# Fitting a helical minibinder to phospholipase A2

This site on phospholipase A2 poses a mixed chemical problem. Leucine, isoleucine and phenylalanine side chains, spread over helices and loops, surround a positively charged arginine. A binder has to cover the greasy surface while still giving that charge a partner.

Target sequence: PLMQSLGAAARPLSFIWMVVGATGSFGQMRGCVGTRTPLAYIRYGCYCGLGGHGQPRDAIDWCCHRHDCCYTHAEQAGCRPKIERYSWQCDNQNIVCGESPNKCEELLCKCDKEIAYCLAQTKYNLKYLFYPRFLCGKDSPKCD

Starting minibinder, 63 residues: QTIEERVMREIDRTEREFLKGKAEIKQQMKRNGSSQSEVDKALEKLADRLLGRLEKAVEKILQ

A model of the two together, with the target as the first chain:
């Protein structure tokens, strides 16, 4: 059934989720609403993959910048995005975060849900795949 | 060696091979007078191949 796609509890190392995609919660969420392999985002632009700096290069890069900001806000609230797990399910191409008494799980699921939808609406630019980070500059947009 | 370190090594390898292949494609196709469209298609094929290979490698590490 649809509830079997990834209901529980994979240990979310946020790096693993962002980067490897295919087996983590982010990769499965992206499959719910999009078709592009999650590995397309492992080192893309200035922000997709491991954190970053400078001006985001395109819509995909902006999705990743917002996600970095989302995780930063969760960390400031005391959550641990690299460790904490949450449940979710794919319901007719809609990501539904599971009910949880744990506020952090709710926040982290929302972060990953938002980037999955964000990326599904973008056009991919191969020139930003494995983009050289020294070209990104130092001025980063603020979160918020 | 951690799973994260093993995955990072595979990503680093894929990046190196992609950048090398990209440079080779651009150089060869510039010498041949290839159109930008032909270059873009060759780069897309390279990316598809390398990212597919990376996916299989990561799946093996994570199983």
């Amino acid at each position: 059934p649809l509830m079997q796609s990834l209901g529980a509890a994979a240990r979310p190392l946020s790096f693993i989720w962002m980067v490897v995609g295919a087996t983590g919660s982010f990769g499965q969420m992206r499959g719910c609403v999009g078709t592009r392999t999650p590995l397309a985002y492992i080192r893309y632009g200035c922000y997709c993959g491991l954190g970053g700096h400078g001006q985001p290069r395109d819509a995909i890069d902006w999705c990743c910048h917002r996600h970095d900001c989302c995780y930063t806000h969760a960390e400031q609230a005391g959550c641990r995005p690299k460790i904490e797990r949450y449940s979710w399910q794919c319901d007719n191409q809609n990501i539904v975060c599971g009910e949880s008494p744990n506020k952090c799980e709710e926040l982290l699921c929302k972060c990953d849900k938002e980037i999955a939808y964000c990326l599904a609406q973008t056009k991919y630019n191969l020139k930003y795949l494995f983009y050289p980070r020294f070209l990104c500059g130092k001025d980063s947009p603020k979160c918020d | 060696q951690t799973i994260e370190e093993r995955v990072m090594r595979e990503i680093d390898r894929t990046e190196r091979e992609f950048l090398k292949g990209k440079a080779e494609i651009k150089q060869q196709m510039k010498r041949n007078g290839s159109s930008q469209s032909e270059v873009d298609k060759a780069l897309e094929k390279l990316a598809d191949r390398l990212l597919g290979r990376l996916e299989k490698a990561v799946e093996k590490i994570l199983q």

Binder helix 1 offers D12 and E15 to target R43, and lays I11, T14 and F18 against target loops carrying I42, L129 and F130. Helix 2 meets the helical target residues L39 and L126. All structures and binding changes here are computed from predicted interfaces, and none is measured. Each step modifies the parent sequence, meaning the best design so far.

## Step 1: I3P/E44M

Binder I3, in helix 1, has no steady contact with the target, while E44, in helix 2, rests against target L126. If we introduce I3P/E44M, the prediction is much looser binding.

The variant cannot be placed reliably, so there are no new contacts to read. Proline may disturb the helix, or the glutamate may be missed. The starting design remains the parent sequence.

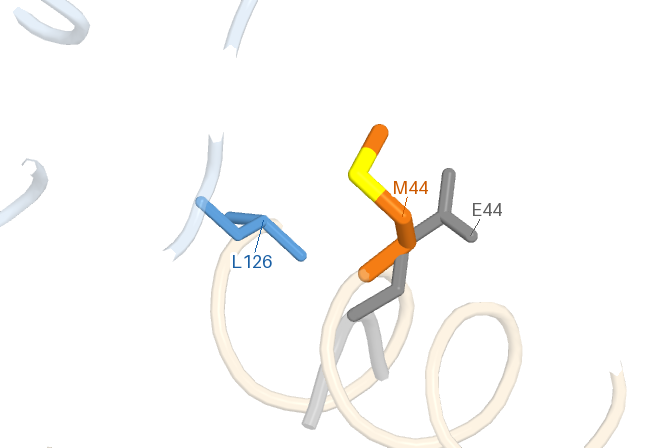
Binder E44M beside target L126, with the old side chain gray, the new one orange and target residues blue. Throughout, dashed lines are the polar contacts of just the one model drawn; the text goes by what most predictions agree on, which may be fewer bonds.

## Step 2: I3P/F18W

The same proline now accompanies a change at binder F18, which lies in helix 1 against target L129 and F130. Status of I3P/F18W: predicted affinity improves over the parent sequence.

P3 makes no steady contact, whereas W18 keeps both partners and adds target L126. The larger indole plausibly covers more of this hydrophobic patch, although its effect is not isolated. Since proline is tolerated here, suspicion for step 1 shifts toward E44M. Both I3P and F18W are carried forward.

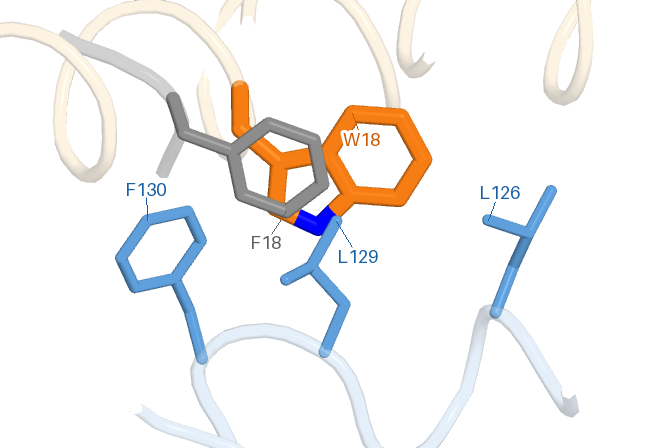
Binder F18W with target L126, L129 and F130.

## Step 3: E15L/L62K

Binder E15 forms a salt bridge with target R43 and leans on F130, while binder L62, at the end of helix 2, touches target V20. After E15L/L62K, the binder is expected to bind far more loosely.

No dependable pose emerges. One substitution removes a partner for the arginine and the other puts a charge at a nonpolar contact, so either could be responsible. Neither is kept.

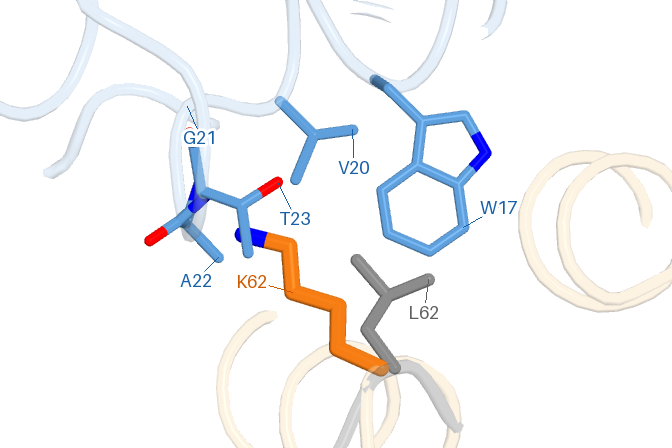
Binder L62K laid onto the earlier design's pose, near target W17, V20 and T23.

## Step 4: I11Q/E15R

Binder I11 sits against target I42 and R43, one helical turn from the E15 salt bridge. As a result of I11Q/E15R, much of the predicted affinity is lost.

Q11 still touches target I42 and hydrogen-bonds to the backbone of target V19. Binder R15 keeps target F130 but brings a positive charge close to R43. Elsewhere, binder L54 gains target I42, and binder D12 loses its salt bridge. Repulsion and the loss of both bridges probably outweigh the new contacts, and the parent sequence stands.

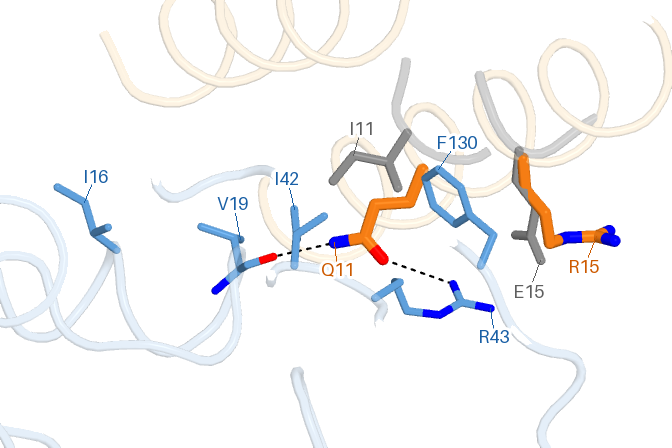
Binder I11Q/E15R among target V19, I42, R43 and F130.

## Step 5: E44F/E55K

In helix 2 of the parent sequence, E44 only grazes target L126, and E55 lies against target L39. What is modeled here is E44F/E55K, and it appears to impair binding severely.

The bound arrangement is uncertain. The pair makes the binder less negative, which might suit an arginine-bearing site poorly, but no contacts confirm this. Both substitutions are dropped.

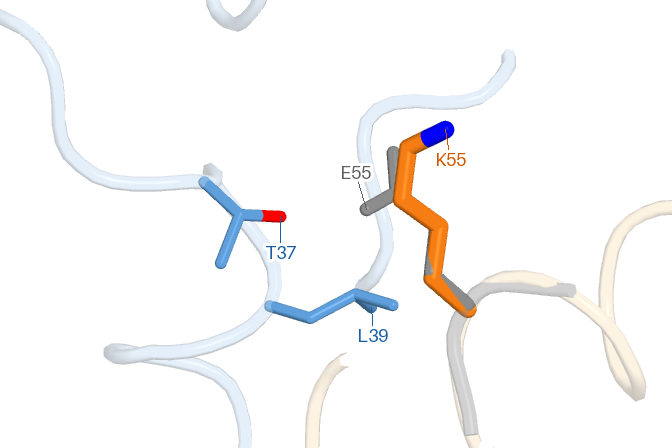
Binder E55K with target T37 and L39.

## Step 6: V7P/T14L

In binder helix 1, V7 brushes target V20 and T14 meets target F130. If we introduce V7P/T14L, we see far looser computed binding.

The variant has no reliable placement and is set aside. Position 7 lies deeper in the helix than position 3, where proline's inability to donate a backbone hydrogen bond probably matters more. The leucine cannot be judged separately.

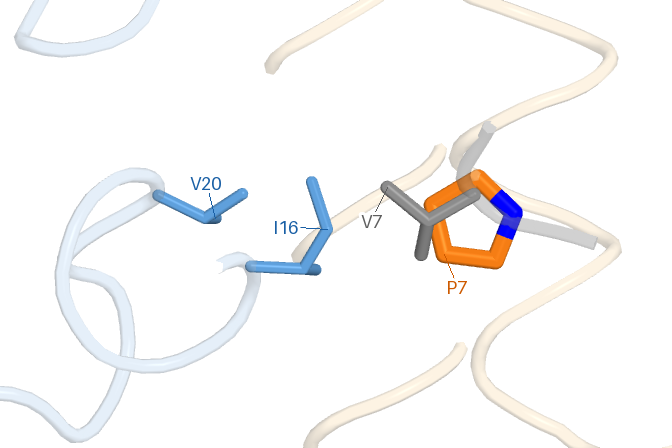
Binder V7P overlaid on the earlier design's pose, beside target I16 and V20.

## Step 7: L43I/A47W

Binder L43 and A47, both in helix 2, lightly touch target L126, and A47 also grazes target L129. Status of L43I/A47W: predicted affinity is greatly diminished versus the parent sequence.

No trustworthy complex results. Tryptophan may need more room than the alanine position offers, and beta-branched isoleucine favors a helix less than leucine does. The pair is discarded.

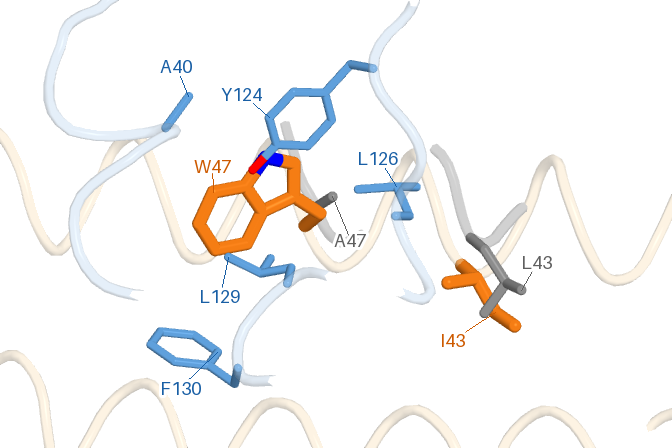
Binder L43I/A47W with target A40, Y124, L126, L129 and F130.

## Step 8: E4Y/T14Q

Binder E4, early in helix 1, has no consistent partner, while T14 rests on target F130. After E4Y/T14Q, the binder is predicted to bind more loosely.

Y4 reaches target F15, but Q14 retains only a glancing contact with target F130. Compact threonine may fit that ring better than a long, polar glutamine, and the added aromatic contact apparently does not compensate. The parent sequence is unchanged.

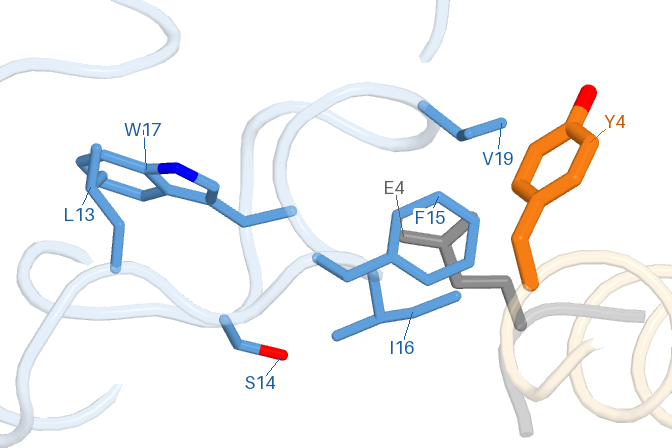
Binder E4Y near target L13, F15, I16 and W17.

## Step 9: E15I/L51Y

Binder E15 engages target R43 and F130, and binder L51, in helix 2, covers target A40. As a result of E15I/L51Y, computed affinity falls sharply.

The pose is too uncertain to interpret. Isoleucine cannot form the salt bridge, and tyrosine may crowd the target helix at A40. Neither goes forward.

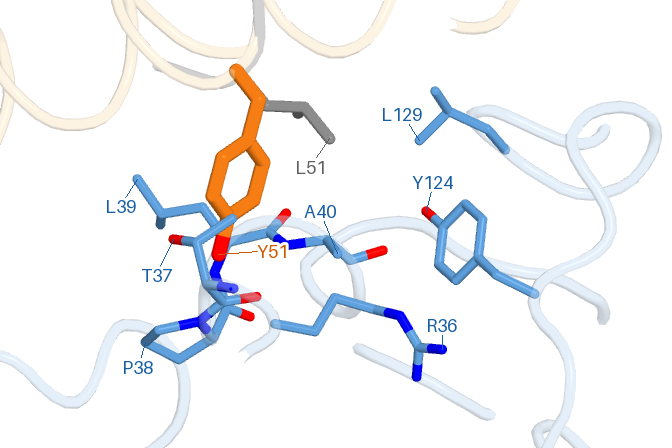
Binder L51Y placed on the earlier design's pose, near target L39, A40, Y124 and L129.

## Step 10: M8E/W18Y

In helix 1 of the parent sequence, M8 just reaches target R43, while W18 spans target L126, L129 and F130. The modeled change is M8E/W18Y, and it appears to weaken binding greatly.

E8 only skims the arginine, with no salt bridge despite its charge. Y18 holds target L129 and F130 but gives up L126. This fits a preference for the larger ring, although M8E could also account for the loss. Both are left behind.

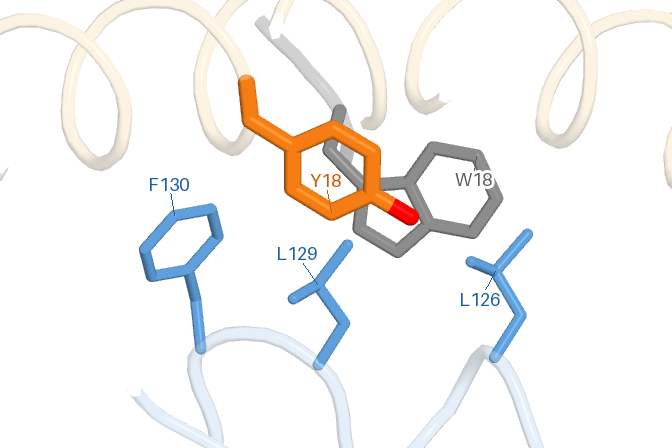
Binder W18Y against target L126, L129 and F130.

## Step 11: D40L/A47V

In binder helix 2, D40 makes no lasting target contact, and A47 sits at the edge of target L126 and L129. If we introduce D40L/A47V, the expected result is much looser binding.

With no settled pose, contacts do not explain the result. Valine's weaker helix preference and the loss of an acidic residue are both possible causes. The parent sequence stays.

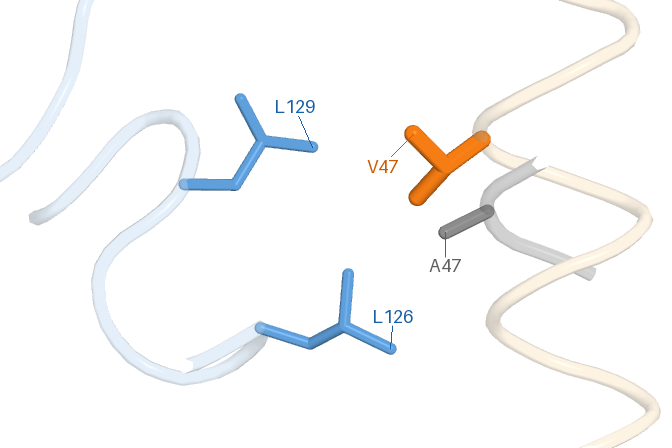
Binder A47V beside target L126 and L129.

## Step 12: E4N/L51S

Binder E4 lacks a steady partner, whereas L51 makes a nonpolar contact with target A40. Status of E4N/L51S: modeled affinity is far below that of the parent sequence.

The binder finds no convincing position, and the pair is dropped. Small, polar serine would probably leave target A40 poorly covered, though a cost from E4N cannot be excluded.

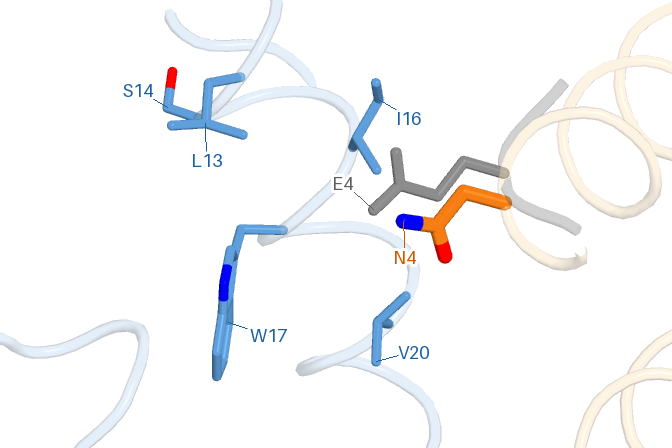
Binder E4N near target L13, S14, I16, W17 and V20.

## Step 13: M8W/I11W

Binder M8 grazes target R43, and nearby I11 fits against target I42 and R43. After M8W/I11W, the binder is predicted to hold on far more loosely.

No clear binding geometry emerges. Two indoles on the same face of helix 1 may prevent the close approach that its salt bridges need. Neither is retained.

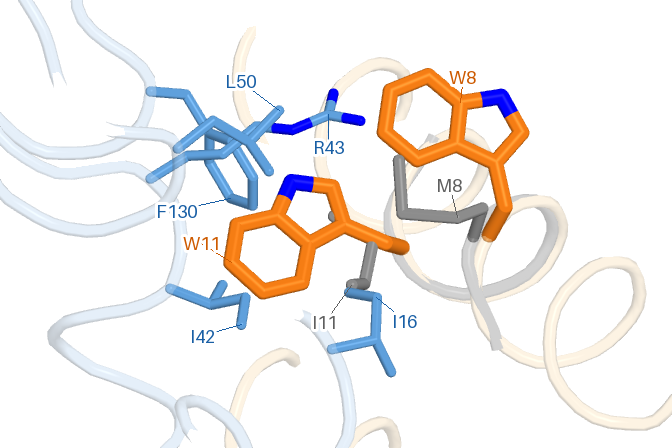
Binder M8W/I11W superposed on the earlier design's pose, with target I16, I42, R43, L50 and F130.

## Step 14: D12W/L54Y

Binder D12 supplies one of the salt bridges to target R43, and binder L54, in helix 2, presses on target L39. As a result of D12W/L54Y, a large share of predicted affinity is lost.

The complex cannot be modeled with confidence. Removing a charge pair while enlarging two interface side chains plausibly harms both electrostatics and fit. The parent sequence is kept.

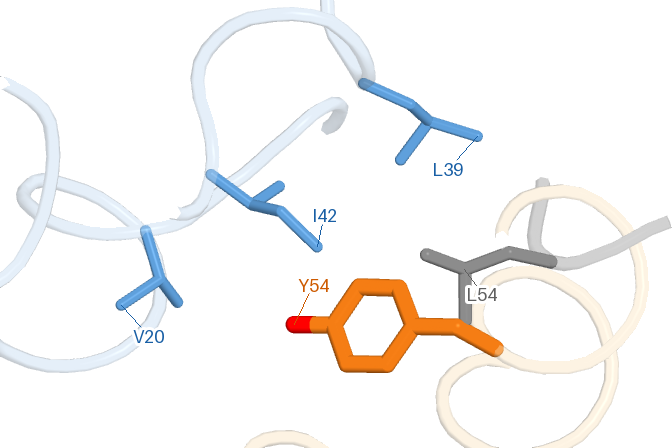
Binder L54Y with target V20, L39 and I42.

## Step 15: I11Y/E15V

Binder I11 and E15 both meet target R43, with I11 also touching target I42 and E15 touching target F130. What is modeled is I11Y/E15V, and it appears to impair binding heavily.

There is no reliable interface to inspect. Valine removes the carboxylate, as every replacement at position 15 has done, and tyrosine may be too bulky at position 11. Both are rejected.

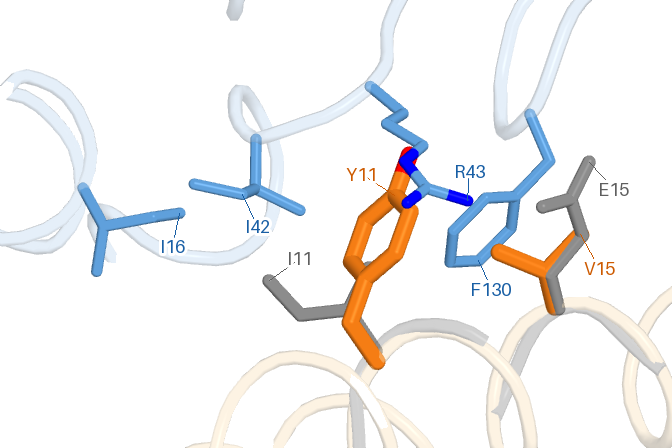
Binder I11Y/E15V laid onto the earlier design's pose, with target I16, I42, R43 and F130.

## Step 16: E15V/L51I

The valine substitution at binder E15, a partner of target R43, now comes with a milder change at binder L51, over target A40. If we introduce E15V/L51I, computed binding becomes much looser.

The pose is again unresolved, and the pair is not kept. Isoleucine preserves leucine's size and hydrophobicity, so the missing salt bridge is the simpler explanation, though the altered branching could matter too.

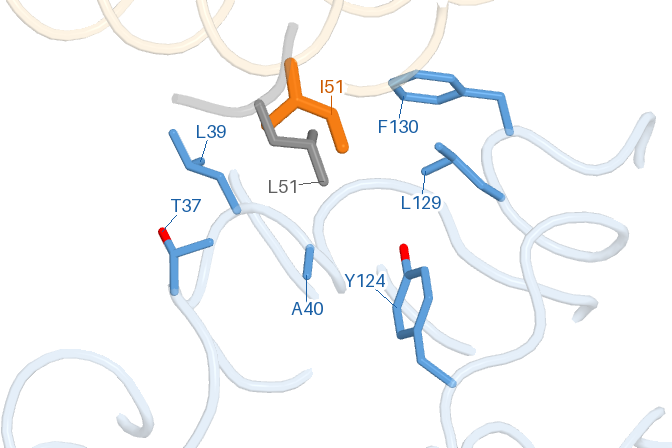
Binder L51I near target L39, A40, Y124 and L129.

## Step 17: L19F/K60R

Neither binder L19, in helix 1, nor K60, in helix 2, touches the target consistently. Status of L19F/K60R: predicted affinity improves over the parent sequence.

F19 now reaches target F130, joining binder T14, E15 and W18 around that ring, while R60 has no steady contact. Added aromatic packing is the likelier cause, but an indirect contribution from the arginine remains possible. Both substitutions enter the parent sequence.

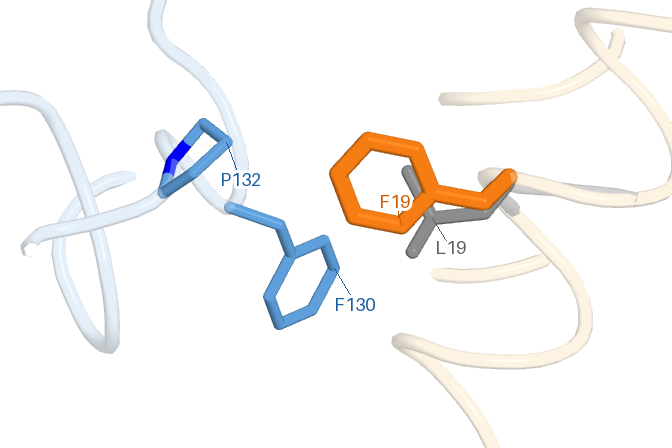
Binder L19F with target F130 and P132, the old binder laid onto the new pose.

## Step 18: M8E/E55G

Binder M8 has a marginal contact with target R43, and binder E55 lies along target L39. After M8E/E55G, the binder is expected to bind much more loosely.

The binder shifts on the target, with E8 meeting target I16 and G55 scarcely reaching target L39. Glycine removes packing surface and may destabilize helix 2. M8E also appears in the losing pair of step 10, so it may share the blame. Neither is adopted.

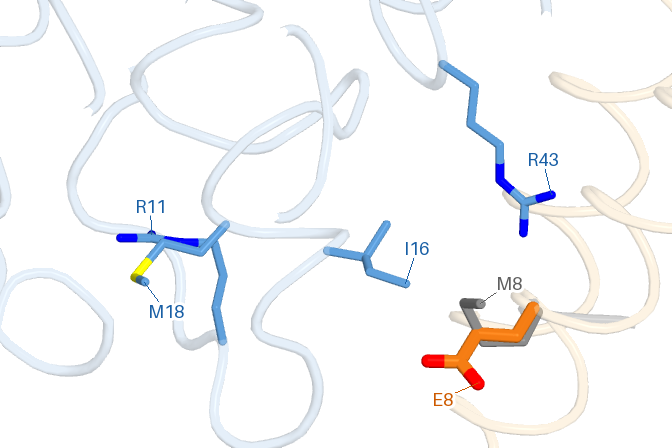
Binder M8E among target R11, I16, M18 and R43.

## Step 19: E44M/A47L

In the current parent sequence, E44 rests on target L126, and A47 lightly touches target L126 and L129. As a result of E44M/A47L, predicted affinity drops steeply.

M44 keeps target L126, L47 meets target Y124 and L129, and the pose moves. Binder M8, W18 and L51 gain contacts with target F15, L126 and L39, respectively. These additions do not explain the loss; the larger residue at 47 may push the binder into a less favorable position, or the glutamate at 44 may matter. The pair is discarded.

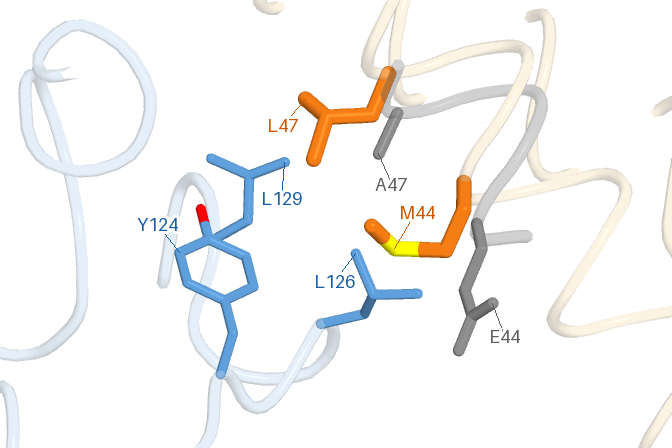
Binder E44M/A47L with target Y124, L126 and L129.

## What the target wants from a binder

The best design carries I3P/F18W/L19F/K60R, and its predicted binding is far better than that of the start, with a confidently modeled interface.

Final sequence: QTPEERVMREIDRTEREWFKGKAEIKQQMKRNGSSQSEVDKALEKLADRLLGRLEKAVERILQ

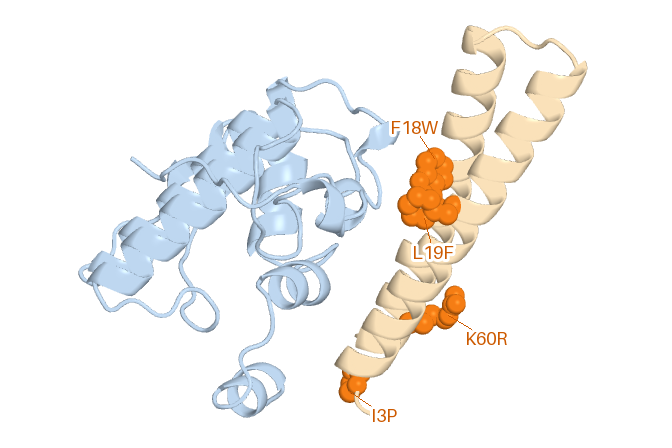
The whole final complex, with the target pale blue, the binder pale orange and side chains that differ from the start as orange spheres.

The predictions favor acidic side chains at binder positions 12 and 15, both paired with target R43, and a compact hydrophobic residue at 11 against target I42 and R43. They also favor aromatic residues at the target's L129 and F130 loop: binder W18 covers both residues, while F19 and the small T14 flank F130.

On helix 2, the favored design keeps leucines at 51 and 54 against target A40 and L39, glutamates at 44 and 55 against target L126 and L39, and a small alanine at 47. Binder P3 and R60 are carried along without steady contacts, while E4 touches target F15 in the final complex.

The predictions disfavor removing or reversing the charges around target R43, adding bulk at binder positions 11, 47, 51 or 54, and placing proline or glycine well inside a helix. Because the substitutions come in pairs, these preferences are inferences. Extra contacts alone do not ensure better predicted binding: both gains accompany added aromatic surface near target F130, with the salt bridges left in place.